Designing a nanobody against a nucleotidyltransferase domain-containing protein from Gammaproteobacteria

Target sequence: MKALAIFGSTARNEREFDSDIDMIGIYEGSIIKSVNHANVSLFLYPEKVLNEKMLSGDLFALHLVKESIPIFGEETLNKIYSRFKYKDSYREEMDTSLMLAFKILNLYEELTVFNEANKKLVWSLRTFIISVSAQDQTPVFSKKLIAGYLKLLSINSESILRLINMKSMKSKLPKCILNEFKSLFDELYVKFGSKHLLANESLINDIIDGIKGLDKVSDY

Starting nanobody, numbered sequentially like the target: QVQLQESGGGLVQAGGSLRLSCAASGTILSIRAMGWYRQAPGKEREFVAAIFFGGSTKYADSVKGRFTISRDNAKNTVYLQMNSLKPEDTAVYYCAVLNGEVTDTSYNEYWGQGTQVTVSS

The two are predicted to dock like this:
Amino acid sequence: MKALAIFGSTARNEREFDSDIDMIGIYEGSIIKSVNHANVSLFLYPEKVLNEKMLSGDLFALHLVKESIPIFGEETLNKIYSRFKYKDSYREEMDTSLMLAFKILNLYEELTVFNEANKKLVWSLRTFIISVSAQDQTPVFSKKLIAGYLKLLSINSESILRLINMKSMKSKLPKCILNEFKSLFDELYVKFGSKHLLANESLINDIIDGIKGLDKVSDY
Amino acid sequence: QVQLQESGGGLVQAGGSLRLSCAASGTILSIRAMGWYRQAPGKEREFVAAIFFGGSTKYADSVKGRFTISRDNAKNTVYLQMNSLKPEDTAVYYCAVLNGEVTDTSYNEYWGQGTQVTVSS
């Protein structure tokens, strides 16, 4: 392993009780790997793959540049991070997040297992606002900064923060919370709409299939 | 691929009511914003009403309080209830799938063929 860093809430000293410790490792391999043990999530990247993400302005790469703290191999990490370039547009990430949210909300009442749907609904909200902030080149990644980033008519920042915290909910969300998500995403759709949606349908379908797969485990 | 089909148009006296329907093929209607537009002879298409996924609605000022947009996801159908009709409501009414701003029709991804509404004085 060439380098290792922590990032996210642990790197910000904002880690809540029982939250995961997020780590990035640079290793001698050909594919991205994810290793989870207890409360640690380790993302293993080949240097070449992470360099490509830096050059393409990928949102995960941006998160590492802004919020990682090296454990070792800081020179290797700094070289990789220095390659980062913002995209010309984060429209694809914005549109993907909106369409994913609408698809999750559309199927929500038909589910019997809710934890993955709740996580991905919150992921879509966070990713949308992160994408807007990346487009502005004033990126935010903490839930408090995300919740306060946009000034919306339908919902205030305290309520957005409450919605972000729903990722931990393992059961069906209350109807009032679902209605807040719906109103929020309707306002975002109107405010940030475009002539042509550039959503990543492959990613959306993979996530939706994952949600449906967990729900269908008991069918056979 | 989405196909939209309007129905429910016709001739009605001023002060009367009509209910327009827009049936969509597939499941796209349940995850998209939908709207009604109208075009009188010699005029551009204008916005009438929109309903968003979360149930939020918008109306043109000229129809507020008289027209109601609704949707039935089980039937994959959007409705426009038109009450207190006026001769100036005479137009071809179009259903559309929306991507953004309701007043800029270049944002609309799919259109129906239209249904004629005629309001006699």

All structures and effects on binding described here come from computation, not experiment.

1. What does F53Y/G100R do to the starting nanobody? Prediction: computed binding goes down sharply, and the mutant cannot be placed reliably. In CDR2, F53 originally rests against target F102, L105 and N106, with its backbone hydrogen-bonded to target D186. G100 in CDR3 only grazes target Y189. Either an added hydroxyl or a long arginine may be hard to accommodate. The starting design remains the reference.

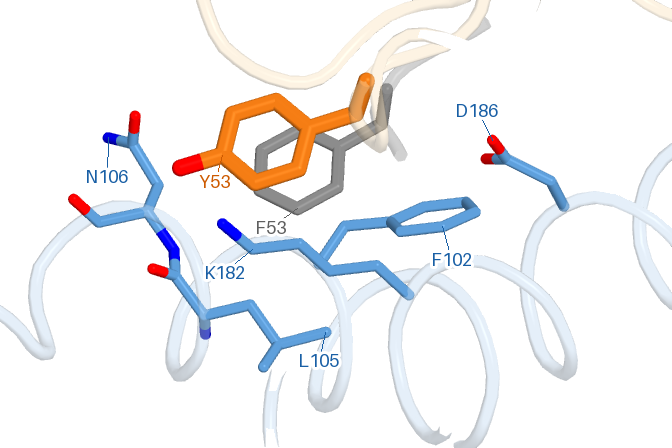
F53Y laid onto the earlier pose near target F102, L105, N106 and D186, with the old side chain gray, the new one orange and target residues blue. In every panel, a dashed line is a polar contact in that particular model; the text follows the consensus of the predictions, so the two can differ.

2. How does F52R/G100Y fare? Prediction: it is a far poorer predicted binder, with no dependable placement. F52 in CDR2 lies against target D186, Y189 and V190. Arginine gives up that aromatic surface, while tyrosine adds bulk where glycine had no side chain. Either could be responsible, and neither is kept.

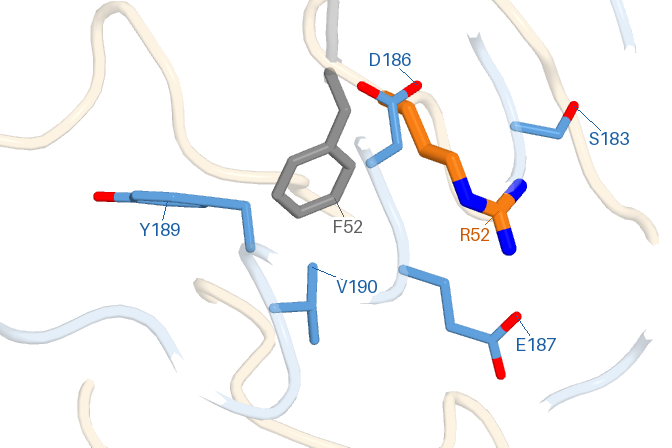
F52R beside target D186, Y189 and V190.

3. What follows from F52Y/F53M? Prediction: computed binding goes up. Y52 retains the contacts with target D186, Y189 and V190. M53 keeps target F102 and the backbone bond to D186, but exchanges L105 and N106 for Y189. Binder N73 gains a hydrogen bond to target N106, and binder N99 now touches target S194. Flexible methionine may fit well between the target's aromatic rings, though its effect is not isolated. This mutant becomes the reference.

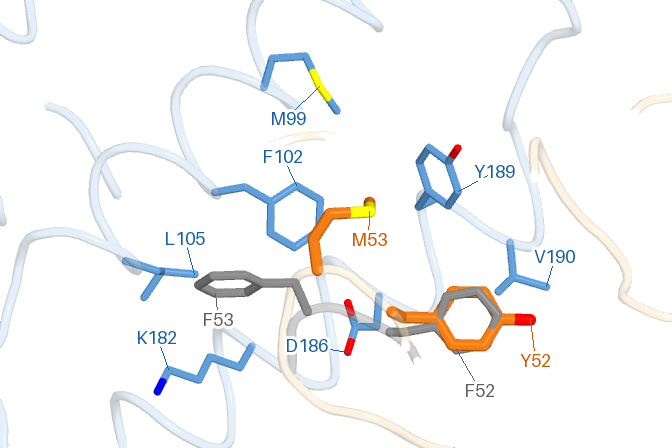
F52Y/F53M with target F102, D186, Y189 and V190.

4. What is the effect of I31V/G54P? Prediction: the mutant is much less likely to bind, by the model, and its position is uncertain. In the reference, I31 of CDR1 leans on target M99 and K103, and the G54 backbone bonds to target D186. Valine has a shorter reach, and proline restricts the loop and lacks a backbone NH to donate. Both are dropped.

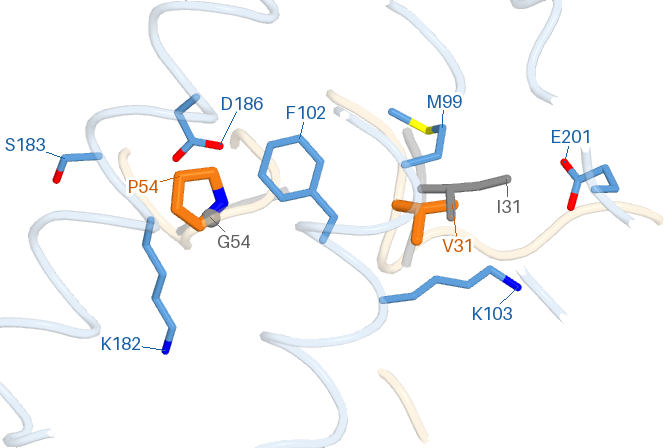
I31V/G54P laid onto the earlier pose near target M99, K103 and D186.

5. How does M53Y/Y107R compare with the reference? Prediction: it is far inferior by the score, without a trustworthy structure for the complex. The substitutions replace the methionine touching target F102 and Y189 and the CDR3 tyrosine lying against target K195. Both mutants carrying Y53 fare badly, hinting that a rigid, polar-tipped ring fits poorly, but each has a second change. The reference stands.

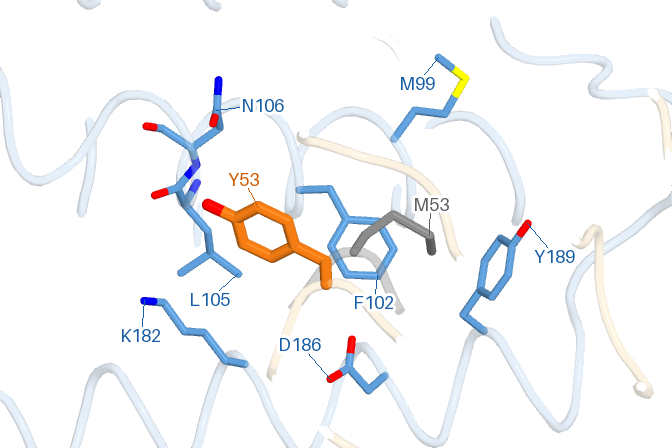
M53Y near target F102, D186 and Y189.

6. What happens with G54Q/Y107H? Prediction: computed binding falls steeply, and no reliable arrangement emerges. Histidine puts a smaller ring where Y107 meets target K195. Glutamine, unlike proline, keeps a backbone NH, so the loop at target D186 may need the small size or flexibility of G54 itself. That remains an inference, and neither substitution is retained.

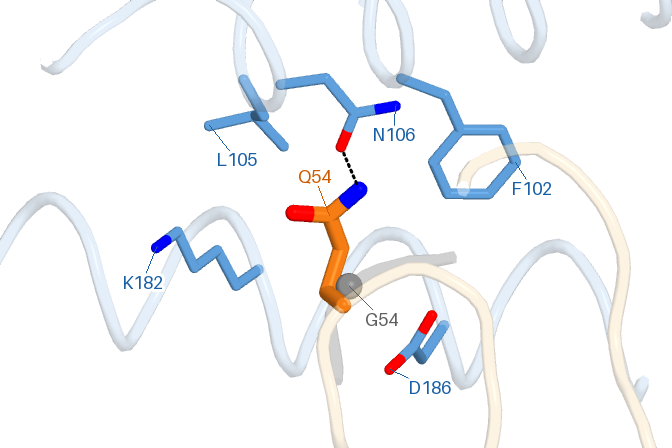
G54Q near target F102, K182 and D186.

7. What does S56V/Y107R do? Prediction: predicted binding is weaker. V56 in CDR2 keeps the backbone bond and close contact with target D186, but has no hydroxyl to make serine's side-chain bond. R107 leaves target K195 to touch G193 and bond to its backbone, while binder E101 gains contact with target V190. These gains apparently do not cover the losses, and the reference is unchanged.

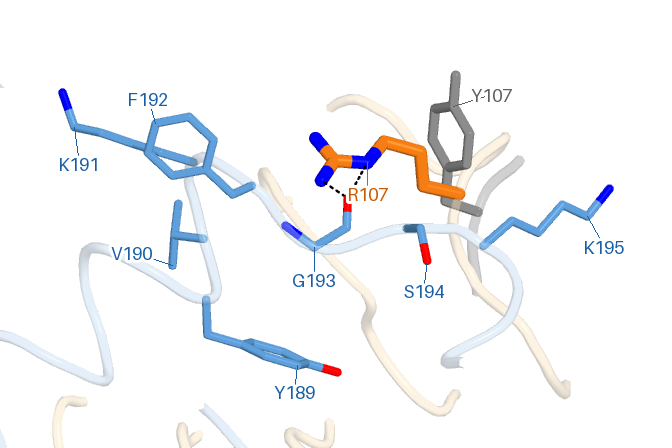
Y107R beside target G193, S194 and K195.

8. How does L98V/Y107Q fare in CDR3? Prediction: it is a better predicted binder. V98 preserves the backbone bond to target Y189. Q107 trades tyrosine's contact with target K195 for a hydrogen bond to that residue's backbone. Binder N99 loses its own bond there, and binder E109 comes against K195. A neutral amide plausibly suits this target loop, although valine may contribute too. Both substitutions enter the reference.

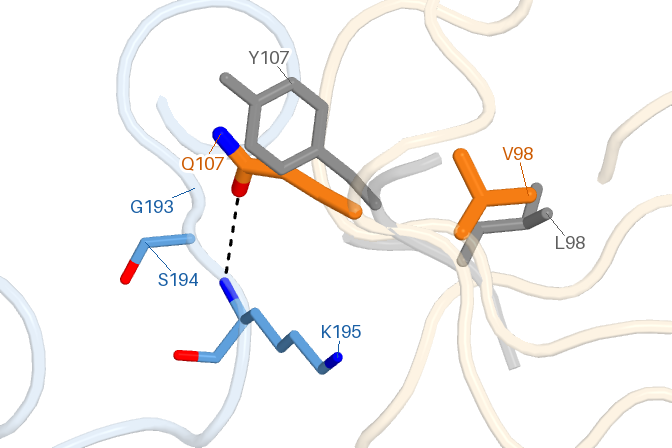
L98V/Y107Q with target G193, S194 and K195.

9. What comes of S56Y/V98M? Prediction: the mutant is greatly inferior by the score. Y56 still touches target D186 and bonds to it through the backbone, but the side-chain bond disappears, perhaps because the hydroxyl now sits too far out. M98 keeps the backbone bond to target Y189. Binder N99 regains its bond to the target K195 backbone, while binder E109 loses contact with K195. Neither substitution is carried forward.

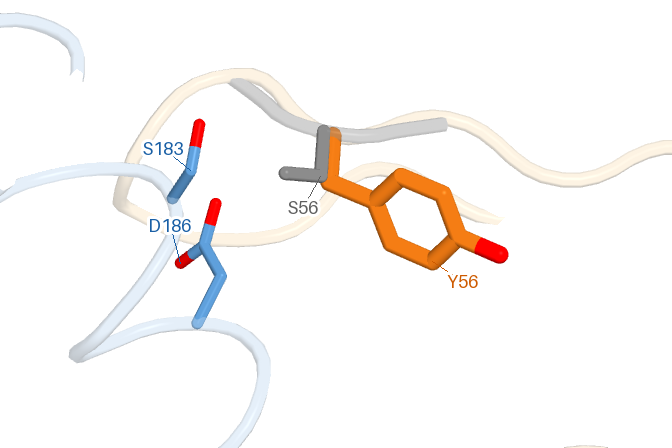
S56Y beside target S183 and D186.

10. What is the effect of S56T/S106N? Prediction: predicted binding is stronger. T56 keeps all of serine's interactions with target D186, including the side-chain bond that valine and tyrosine lack. In CDR3, S106 has no steady contact, whereas binder N106 bonds through its backbone to target K195. Binder E101 also settles against target V190. The pattern suggests that position 56 suits a short hydroxyl side chain, though the gain may come from either substitution. This is the new reference.

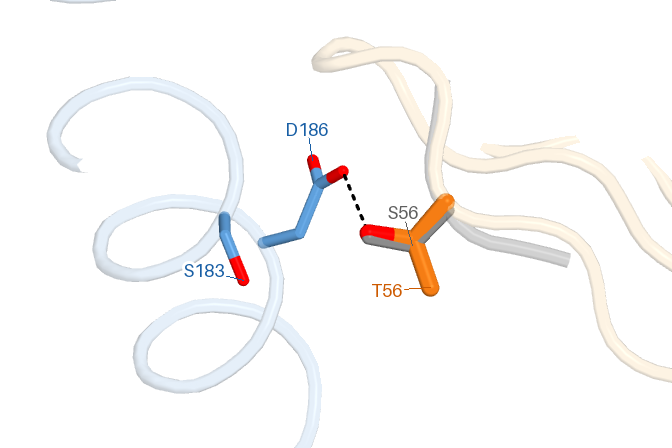
S56T beside target S183 and D186.

11. How does Y52F/K58R in CDR2 compare? Prediction: computed binding goes down. F52 meets target D186, Y189 and V190 just as tyrosine does, and R58, like lysine, only brushes V190. The contacts do not explain the decline. The reference keeps Y52 and K58.

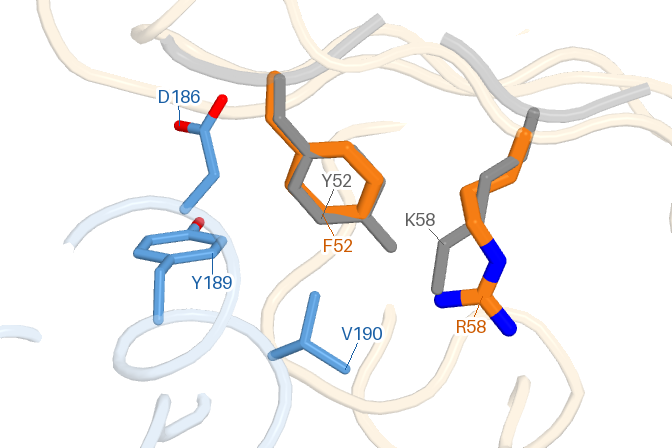
Y52F/K58R with target D186, Y189 and V190.

12. What does M53Q/N99D do? Prediction: predicted binding is much weaker. Q53 keeps methionine's contacts but puts a polar amide against target F102 and Y189. Binder N99 bonds to target Y189 and touches S194; D99 instead lies against target K195, to which binder Q107 gains a backbone bond. Binder A33 and V98 lose their hold on Y189, and binder E101 leaves target V190. Loosening around Y189 may explain the result, and the mutant is set aside.

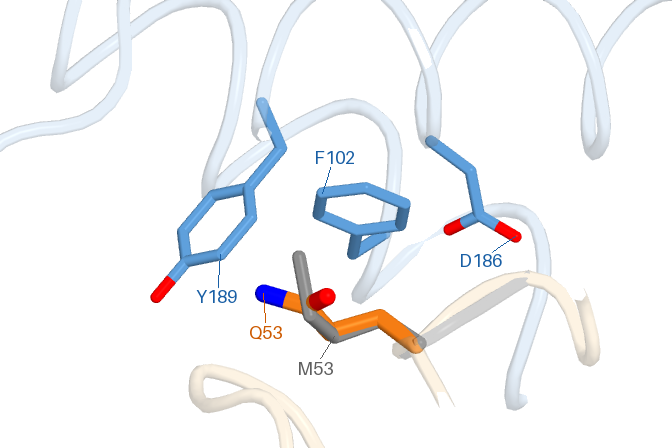
M53Q with target F102, D186 and Y189.

13. What follows from N99V/E101I in CDR3? Prediction: this is a much poorer predicted binder. V99 touches target S194 and K195 but cannot make asparagine's side-chain bond to Y189. I101 loses glutamate's steady contact with target V190. New hydrogen bonds, from binder R32 to the K195 backbone and from the binder A33 backbone to Y189, apparently do not compensate. The reference stays.

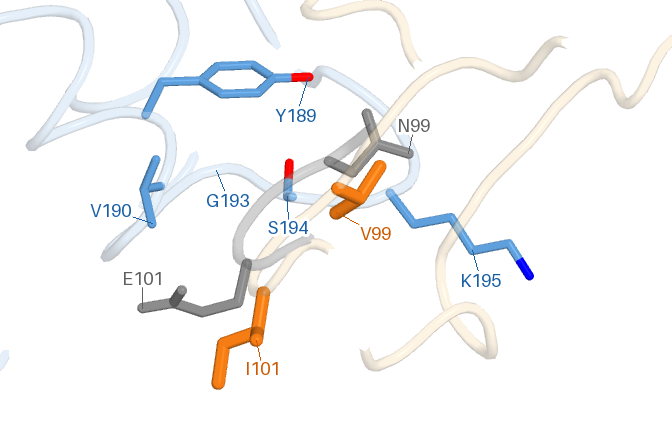
N99V/E101I near target Y189, V190, S194 and K195.

14. What happens with A33F/G100H? Prediction: by the model, binding is far less likely, and the nanobody has no convincing placement. In the reference, A33 of CDR1 sits against target Y189, and G100 skims Y189 and V190. Rings at these small positions may crowd the interface. Every replacement of G100 fares badly, though always alongside another substitution. Both are discarded.

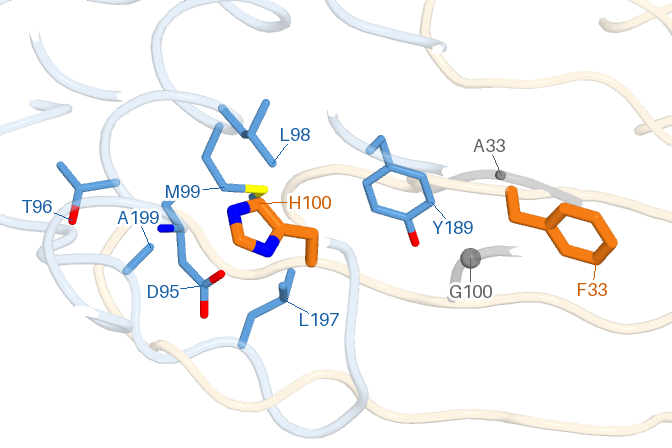
A33F/G100H laid onto the earlier pose near target M99, Y189 and L197.

15. How does S30Y/E101V fare? Prediction: computed binding goes down a long way. In CDR1, Y30 turns serine's faint contact with target N106 into a firm one. However, V101 has no steady contact with target V190, and binder N99 loses both its bond to target Y189 and its contact with S194. Disturbing CDR3 may cost more than the added ring supplies. The reference is retained.

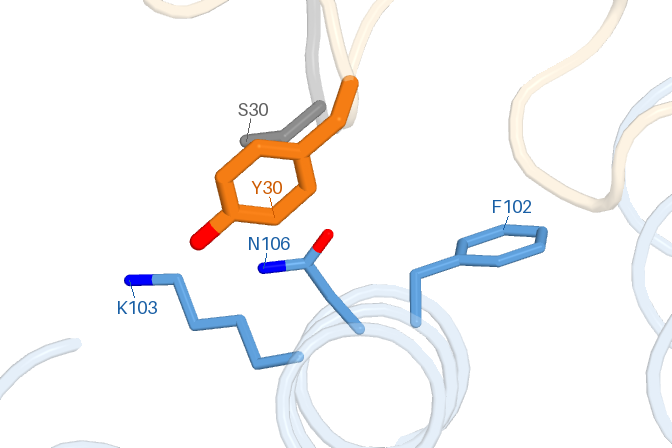
S30Y near target F102, K103 and N106.

16. What is the effect of E101M/N108D? Prediction: the mutant is inferior by the score. M101 only grazes target V190, D108 loses asparagine's marginal contact with target K195, and binder N99 no longer bonds to target Y189. All three nonpolar replacements of E101 coincide with losing that bond, so glutamate may help shape CDR3, although one of those mutants also replaces N99. Neither substitution is kept.

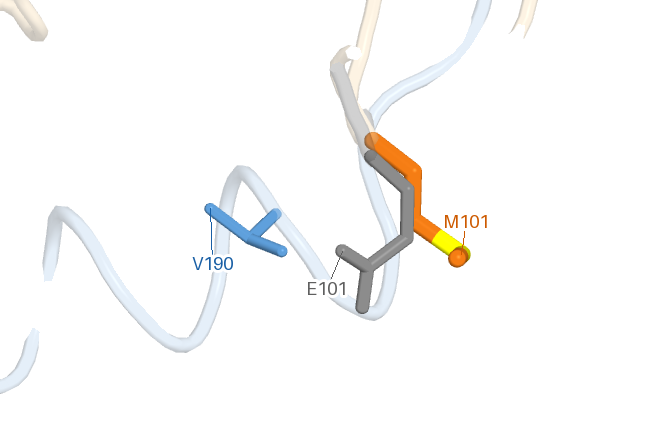
E101M beside target V190.

The best design is mutant 10, which carries F52Y/F53M/S56T/L98V/S106N/Y107Q relative to the start. Its predicted binding is far stronger than that of the starting nanobody, and its interface is modelled with confidence.

Final sequence: QVQLQESGGGLVQAGGSLRLSCAASGTILSIRAMGWYRQAPGKEREFVAAIYMGGTTKYADSVKGRFTISRDNAKNTVYLQMNSLKPEDTAVYYCAVVNGEVTDTNQNEYWGQGTQVTVSS

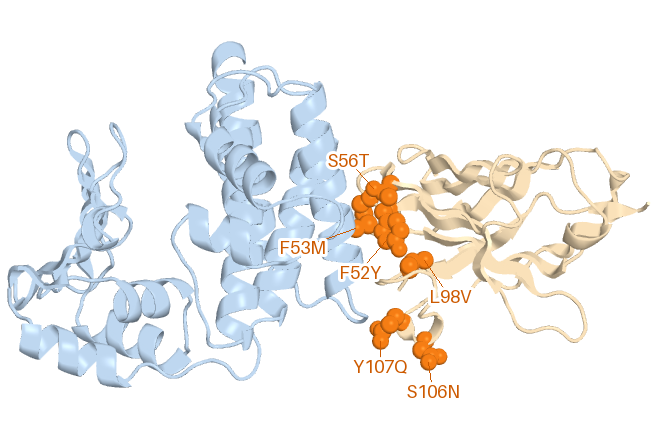
The whole final complex, with the target pale blue, the binder pale orange and side chains that differ from the start as orange spheres.

The predictions favor a binder whose CDR2 grips target D186 through backbone bonds from positions 53 to 56, with glycines at 54 and 55 and a short hydroxyl side chain, such as threonine, at 56. They favor an aromatic Y52 against target D186, Y189 and V190, and a flexible, nonpolar M53 against target F102 and Y189. In CDR1, I31 supplies nonpolar contact with target M99 and K103, and the small A33 fits against target Y189.

In CDR3, the favored arrangement has the V98 backbone and the N99 amide bonded to target Y189, with E101 against target V190. The binder's N106 backbone and E109 engage target K195. Q107 arrives with an improvement but is not among the final steady contacts.

The predictions argue against bulk at binder positions 33 and 100, replacing G54, arginine at 52, tyrosine or glutamine at 53, losing the short hydroxyl at 56, replacing N99, and nonpolar residues at 101. Because substitutions always come in pairs, each of these preferences is an inference about the individual position.